Antibody Fv variants against a TrkA domain protein

The starting design is an antibody Fv that sits on a TrkA domain protein mainly through CDR-H2 and CDR-L3.

Target: MNIERTTLPGIGVRHTFTTGQGRRIGIVEYQVGDRRDIVHDDPDDPDRMVSLTLTRSEASALAALLGFPELVAVAA

Starting design: VH: EVQLVQSGAEVKKPGASVKVSCKASGYTFTSYSMHWVRQAPGQGLEWIGGIYPDMRKTIYRRKFQGRVTMTADTSTSTVYMELSSLRSEDTAVYYCARGDVTPLDYWGQGTLVTVSS VL: DVQVTQSPSSLSASVGDRVTITCRSSQSTEDSDGINSLSWYLHKPGKAPQLLIYEASNRASGVPDRFSGSGSGTDFTLTISSLQPEDFATYYCMQDMHNQLTFGQGTKVEIK

A model of the two together, with the target as the first chain:
């Protein structure tokens, strides 16, 4: 799995990868605060990434629901 | 080659709005942010804000919050900056500049906005 | 907000001189990977600014090797080892952390 790191000046860092089904999915880590955005491509609009902002506690809940506490390390 | 071409000079009265465009070419438009930076006469460079076209996410410098709006049209690879409630101190050259790891690596030619009564 | 202060505000120098400009940020420029998000720009009247240095010390493409950047955290330096006629300009540092991009006030390098 190849993880792309994109620098977002003034915002943070985005890490994305492509699933086996060809979908782009990723996370934005903000410079300020502990929020995370989940991003994914829009199959009906190739120029758009759809984002969902999670609080710290929501992100923690999602990680627990996924059941993989030792995730693959993000390539830098 | 990367090019950022801005709209032409504007003369406005106090209280009006101005909308400046920046058309990008020579690179994948949605892979980079676009930022707006201005320079008033005799002053230094001042960042106004930026937009990330694929996520449609914006950030604005606090002093412009509420007066500035940045939008992007991905079909024309064009970013817009609209500044409202203009004052004489908004007289400046306005630049767009592309952002990535090499932040603000390519700049537009600049757009002079003059605000006078 | 992040304050970025350059020193000196202006200087006079001759062709061939070594020039040093400092930049101080009120908050650390380090990102989560320890990389200093501090860049340097050259600006001449009537032209768009030009990126010289990014990540504190990396020269941008096409920038001559007489330009070098150093520093970390909050304190940074741009050095021009041997000033050339085309180097008379205003120089700006910029930080891009803390949800904002902040330019220093600029350093004007004038011919002596």
């Amino acid at each position: 799995m190849n993880i792309e790191r994109t620098t977002l000046p003034g915002i943070g860092v985005r890490h994305t990868f492509t699933t086996g089904q060809g979908r782009r999915i990723g996370i934005v880590e903000y410079q300020v605060g502990d929020r995370r955005d989940i991003v994914h491509d829009d199959p009906d609009d190739p120029d758009r990434m759809v984002s969902l902002t999670l609080t710290r506690s929501e992100a923690s809940a999602l990680a627990a629901l996924l059941g993989f506490p030792e995730l693959v390390a993000v390539a830098a | 080659e990367v090019q950022l071409v801005q709209s032409g000079a504007e003369v406005k009265k106090p209280g009006a709005s101005v909308k400046v465009s920046c058309k990008a070419s020579g690179y994948t438009f949605t892979s980079y942010s676009m930022h707006w930076v201005r320079q008033a006469p005799g002053q230094g460079l001042e960042w106004i804000g930026g937009i990330y076209p694929d996520m449609r996410k914006t950030i604005y410098r606090r002093k412009f919050q509420g007066r500035v709006t940045m939008t992007a049209d991905t079909s024309t690879s064009t970013v817009y900056m609209e500044l409202s409630s203009l004052r004489s101190e908004d007289t400046a050259v306005y630049y767009c500049a592309r952002g990535d790891v090499t932040p603000l690596d390519y700049w537009g030619q600049g757009t002079l906005v003059t605000v006078s009564s | 907000d992040v304050q970025v202060t350059q020193s000196p505000s202006s200087l006079s120098a001759s062709v061939g001189d070594r020039v040093t400009i400092t930049c101080r940020s009120s908050q650390s420029t380090e990102d989560s990977d320890g990389i200093n998000s501090l860049s340097w720009y050259l600006h001449k009247p009537g032209k768009a600014p030009q990126l010289l240095i990014y990540e504190a010390s990396n020269r941008a493409s096409g920038v001559p090797d007489r330009f070098s950047g150093s520093g970390s955290g909050t304190d940074f330096t741009l050095t021009i080892s041997s000033l050339q006629p085309e180097d008379f300009a205003t120089y700006y540092c910029m930080q891009d952390m803390h949800n904002q991009l902040t330019f220093g006030q600029g350093t004007k390098v004038e011919i002596k």

Numbering is sequential along each chain. Binder residues are marked heavy or light, and the rest are the target's. Heavy Y52, heavy I59, light D96 and light L101 gather around the target stretch from L8 to I11, while CDR-L3 also meets Q31 and V32. Salt bridges join heavy D54 to R14, heavy R56 to D45, heavy K57 to D37 and light D33 to R5.

All structures and binding outcomes here are computed, and none has been measured. Each variant is made from and compared with the reference, the best design so far.

The heavy Y52N variant is predicted to bind worse than the starting design. The tyrosine lies against L8, P9 and I11 and hydrogen bonds to the P9 backbone. The variant has no reliable modelled placement, so loss of the ring's packing is only a likely explanation.

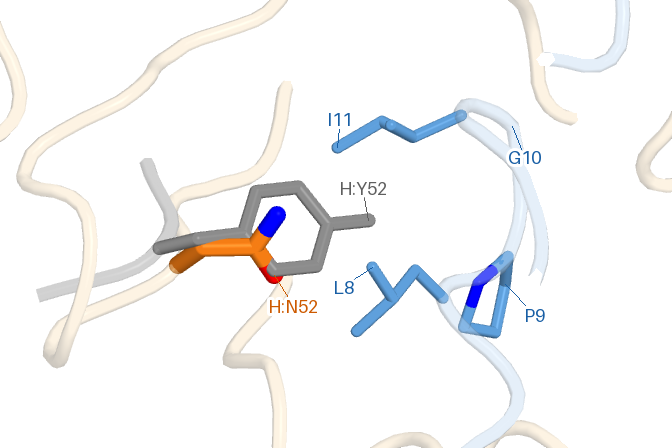
Heavy Y52N, with the old side chain gray, the new one orange, and target L8, P9, G10 and I11 blue. The close-ups each come from a single predicted structure, whose polar contacts are dashed; the description keeps to bonds found in a majority of the models.

With heavy D100F and light L101I applied together, binding is expected to go down. Heavy D100 only grazes T7 and P9, while light L101 rests on P9. The new complex cannot be modelled with confidence, and neither swap can be blamed alone.

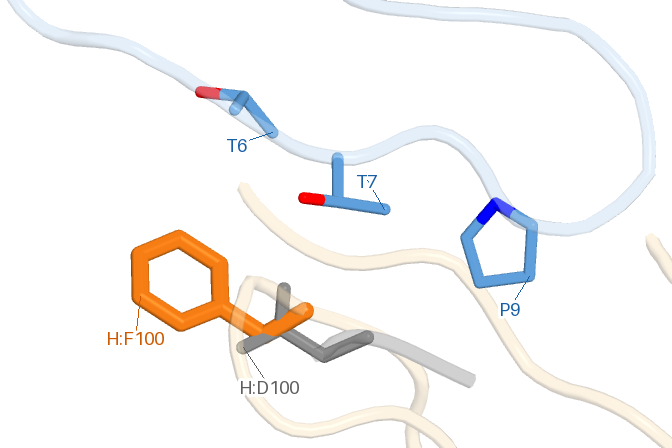
Heavy D100F beside target T6, T7 and P9.

Heavy M55F loosens the predicted hold. The methionine lightly brushes L8, R14, V28, V39 and M49, a largely hydrophobic patch. A rigid ring may fit there less easily than a flexible chain, though the variant's position is too uncertain to confirm this.

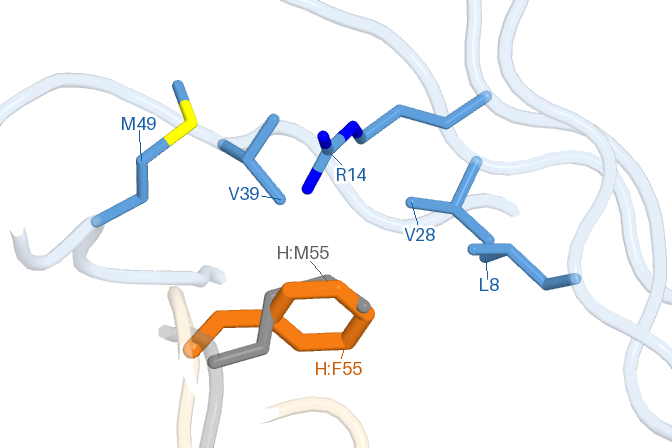
Heavy M55F among target L8, R14, V28, V39 and M49.

The heavy R56S variant is a poorer binder than the reference in the prediction. Serine makes no lasting contact, giving up the D45 salt bridge and packing on R48. The bridge from heavy K57 to D37 and the contact of heavy T74 with D47 also go. These losses apparently outweigh removing a positive charge beside R48.

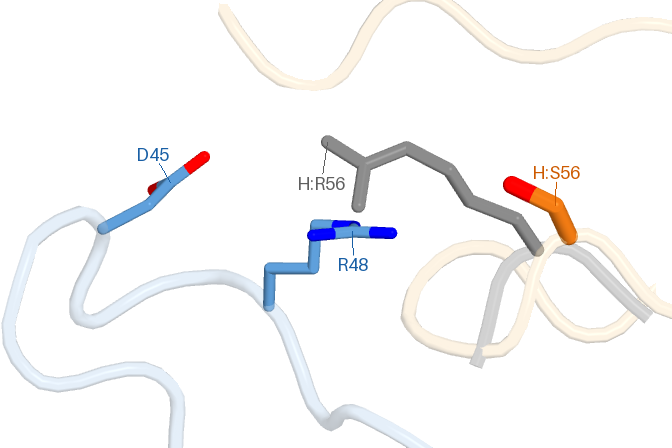
Heavy R56S near target D45 and R48.

If heavy Y52R is applied, predicted binding falls sharply. No dependable placement emerges, but arginine would replace the ring on L8, P9 and I11 with a positive charge that nearby R14 could repel.

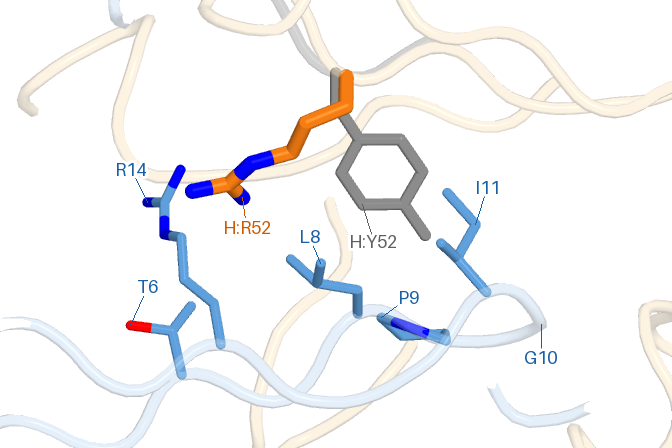
Heavy Y52R with target L8, P9, I11 and R14.

Swapping in tryptophan, heavy Y52W, tightens the computed hold and gives a new reference. The larger ring keeps L8 and trades P9 and I11 for R14 and V28, while heavy H35 settles against P9. This packing seems to outweigh losing the tyrosine's hydrogen bond and the bridge from heavy R56 to D45.

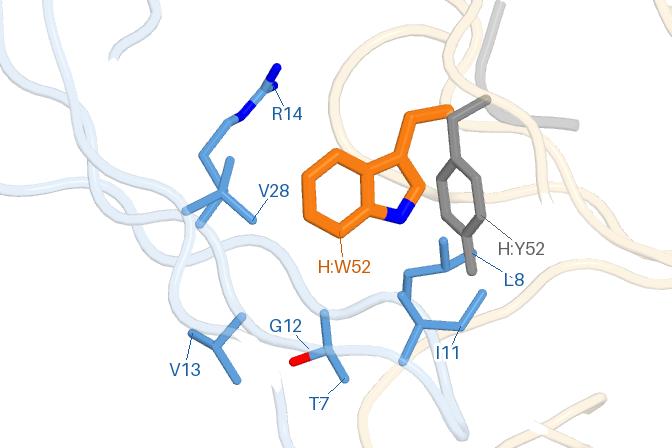
Heavy Y52W with target L8, I11, R14 and V28.

The light N99F variant is modelled as a weaker binder than the reference. Its backbone hydrogen bond with G10 survives, but its packing moves from V32 to Y30. Heavy V101 gains T7, whereas heavy H35 leaves P9 and heavy K57 loses its D37 bridge. The ring may be unsettling the heavy chain's fit.

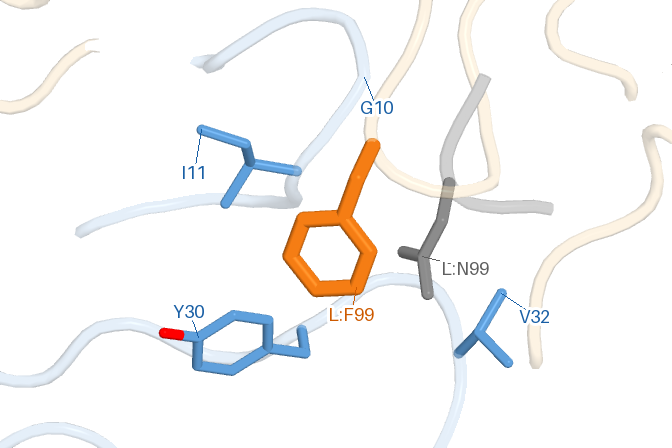
Light N99F near target G10, I11, Y30 and V32.

When heavy S33A and heavy D100M are combined, expected binding drops steeply. Heavy S33 sits against L8, and heavy D100 skims T7 and P9. Both swaps remove polar groups, but with no trustworthy model of the complex, the cause stays unresolved.

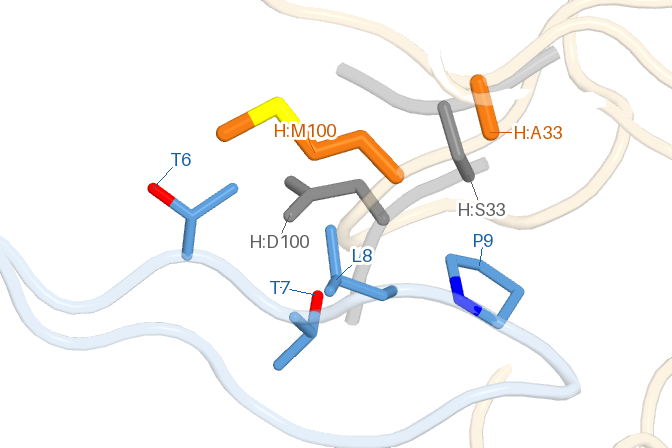
Heavy S33A and heavy D100M along target T6, T7, L8 and P9.

Light M97Q with light H98E makes the predicted hold tighter, and both are carried forward. The old residues have only faint contact around G10 and Q31 in the reference. Now light Q97 rests against Q31, and light E98 meets V32 and hydrogen bonds to Q31 through its backbone. Heavy T30 gains D47, heavy R56 regains its D45 bridge and heavy M55 moves from V28 to L8, while heavy K57 leaves Y30 and heavy P103 leaves P9. Flexible polar side chains may seat CDR-L3 better on this target loop, but the credit belongs to the pair.

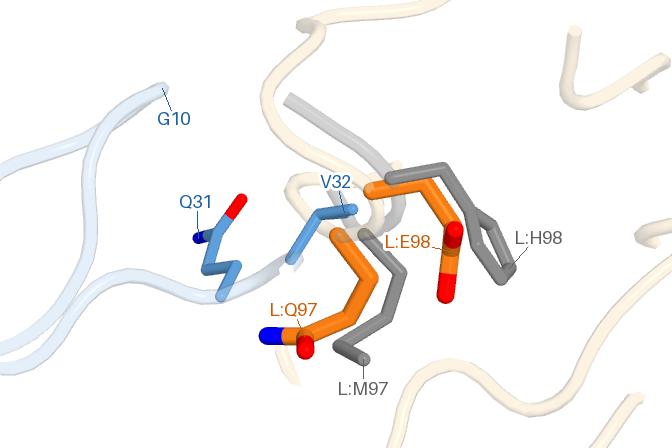
Light M97Q and light H98E beside target G10, Q31 and V32.

The heavy W52D variant is predicted to bind better and becomes the reference. Tryptophan at this stage lies on L8, P9 and I11. Aspartate keeps L8 and forms a salt bridge with R14, and the binder shifts. Heavy T30 leaves D47 to hydrogen bond to R14 through its backbone, heavy S33 meets L8, heavy H35 hydrogen bonds to the P9 backbone, and heavy D54 releases M49. Charge pairing is a plausible reason, since similarly sized but neutral asparagine fares poorly here and arginine worse still, albeit in an earlier background.

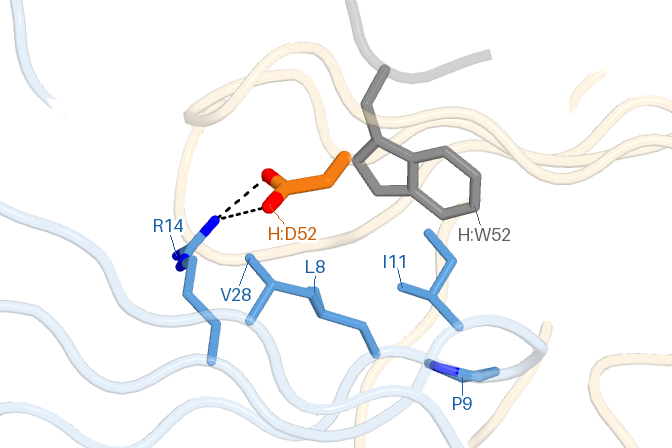
Heavy W52D with target L8, P9, I11, R14 and V28.

With heavy I59M and heavy D100I, computed binding goes down. Methionine keeps the isoleucine's contacts with I11 and Y30. Heavy I100 presses on T6, where aspartate only brushed T7 and P9; heavy V101 loses T7 and heavy M55 gains T16. These exchanges do not clearly explain the decline.

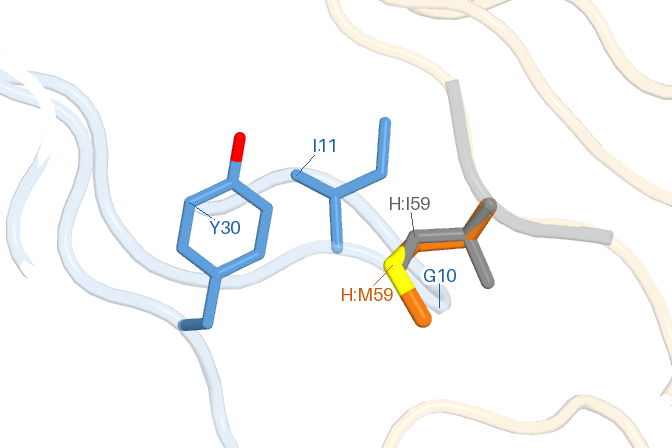
Heavy I59M near target G10, I11 and Y30.

Light D96L leaves the modelled hold far looser. Leucine still touches P9, but the hydrogen bonds to Q31 and the G10 backbone disappear. Light E98 also loses its bond to Q31, light D33 loses its R5 bridge, and heavy I59 trades Y30 for G10. The carboxylate probably anchors CDR-L3 in a way a hydrocarbon side chain cannot.

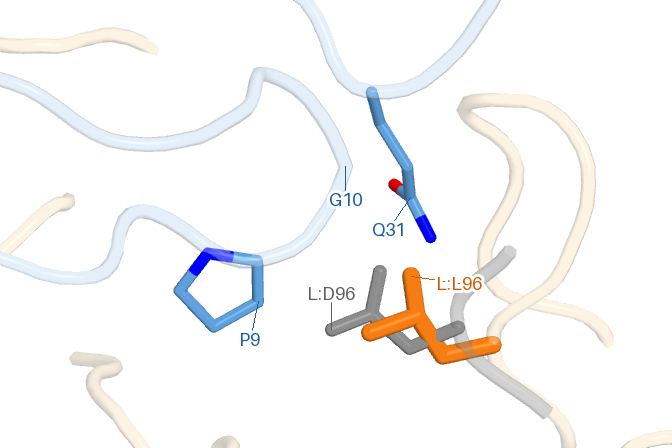
Light D96L beside target P9, G10 and Q31.

The heavy S33W variant is computed to be a much worse binder than the reference. Serine fits against L8, where tryptophan probably lacks room, although the variant cannot be placed reliably enough to show a clash.

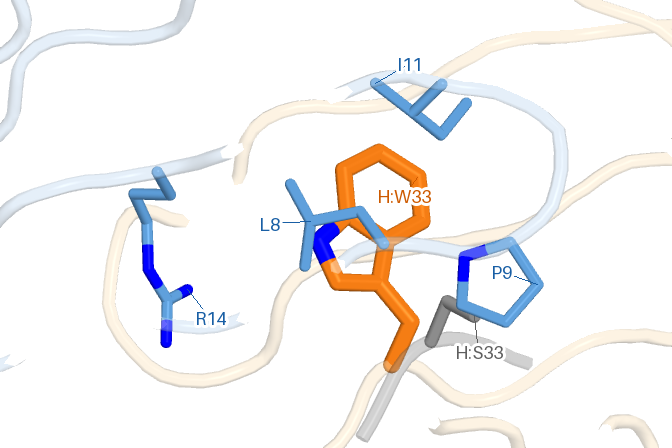
Heavy S33W with target L8, P9, I11 and R14.

If heavy Y32A is applied, predicted binding stays about flat, and the reference keeps its tyrosine. Either residue only grazes L8, suggesting that this ring adds little to the interface.

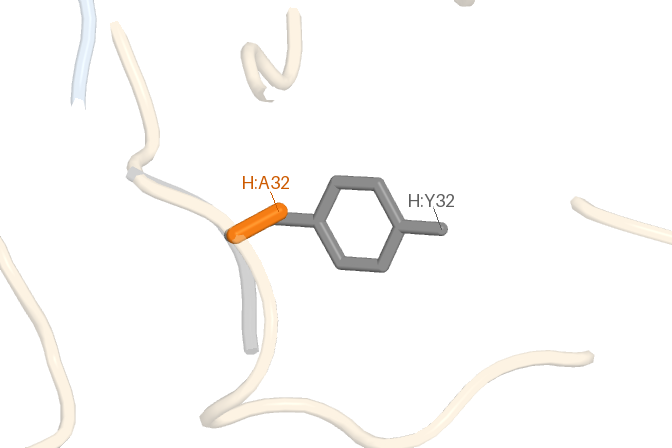
Heavy Y32A, with no target residue close enough to be drawn.

Heavy D52W together with light D33E loosens the expected hold. Tryptophan spreads over T6, T7, L8, P9 and I11 but gives up the R14 salt bridge. Heavy T30 returns from R14 to D47 and heavy D54 regains M49, while heavy S33 loses L8 and heavy H35 its bond to P9. Light E33 keeps the R5 bridge and adds packing there. The contacts point toward the heavy swap, though this variant does not isolate it.

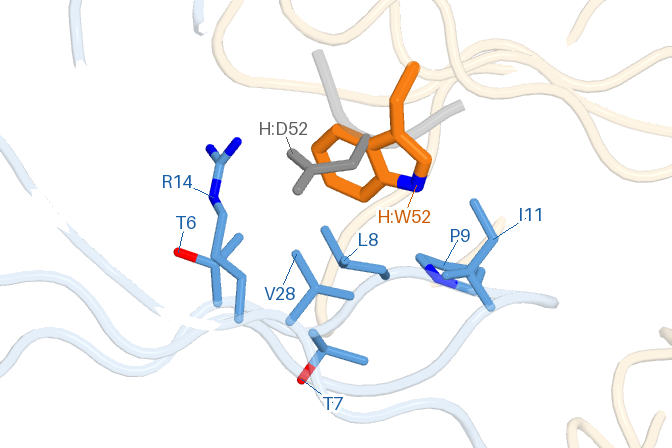
Heavy D52W with target T6, T7, L8, P9, I11 and R14.

The best design overall carries heavy Y52D, light M97Q and light H98E. It is predicted to bind far better than the start, with a confidently modelled interface.

Final design: VH: EVQLVQSGAEVKKPGASVKVSCKASGYTFTSYSMHWVRQAPGQGLEWIGGIDPDMRKTIYRRKFQGRVTMTADTSTSTVYMELSSLRSEDTAVYYCARGDVTPLDYWGQGTLVTVSS VL: DVQVTQSPSSLSASVGDRVTITCRSSQSTEDSDGINSLSWYLHKPGKAPQLLIYEASNRASGVPDRFSGSGSGTDFTLTISSLQPEDFATYYCMQDQENQLTFGQGTKVEIK

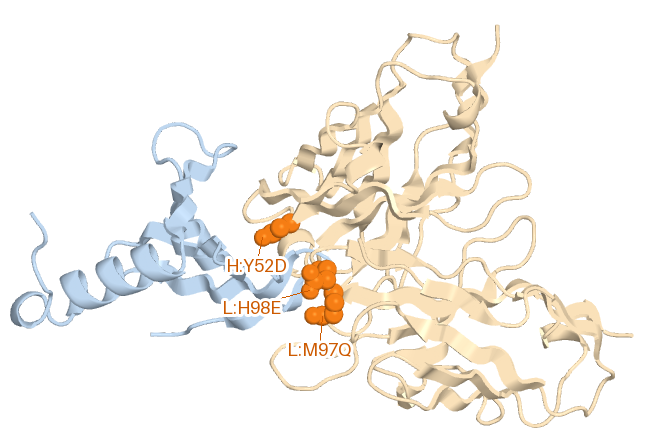
The final complex, with the target pale blue, the binder pale orange and side chains that differ from the start as orange spheres.

The predictions favor a binder that pairs with the target's charges and fits closely around L8 to I11. At heavy 52, aspartate facing R14 does best among the residues tried, followed by tryptophan. In the final model, heavy D54 also bridges to R14 and R24, heavy K57 to D37 and light D33 to R5. Small heavy S33 suits L8, flexible heavy M55 covers the patch around V28, V39 and M49, and heavy I59 lies on I11 and Y30. Heavy H35, heavy P103 and light L101 surround P9. Along G10, Q31 and V32, the preference is for polar residues at light 96 to 99, especially the hydrogen-bonding light D96.

The predictions disfavor arginine or asparagine at heavy 52, bulky rings at heavy 33, heavy 55 or light 99, serine at heavy 56 and leucine at light 96. Hydrophobic residues at heavy 100 also look unpromising, though they appear only alongside other swaps.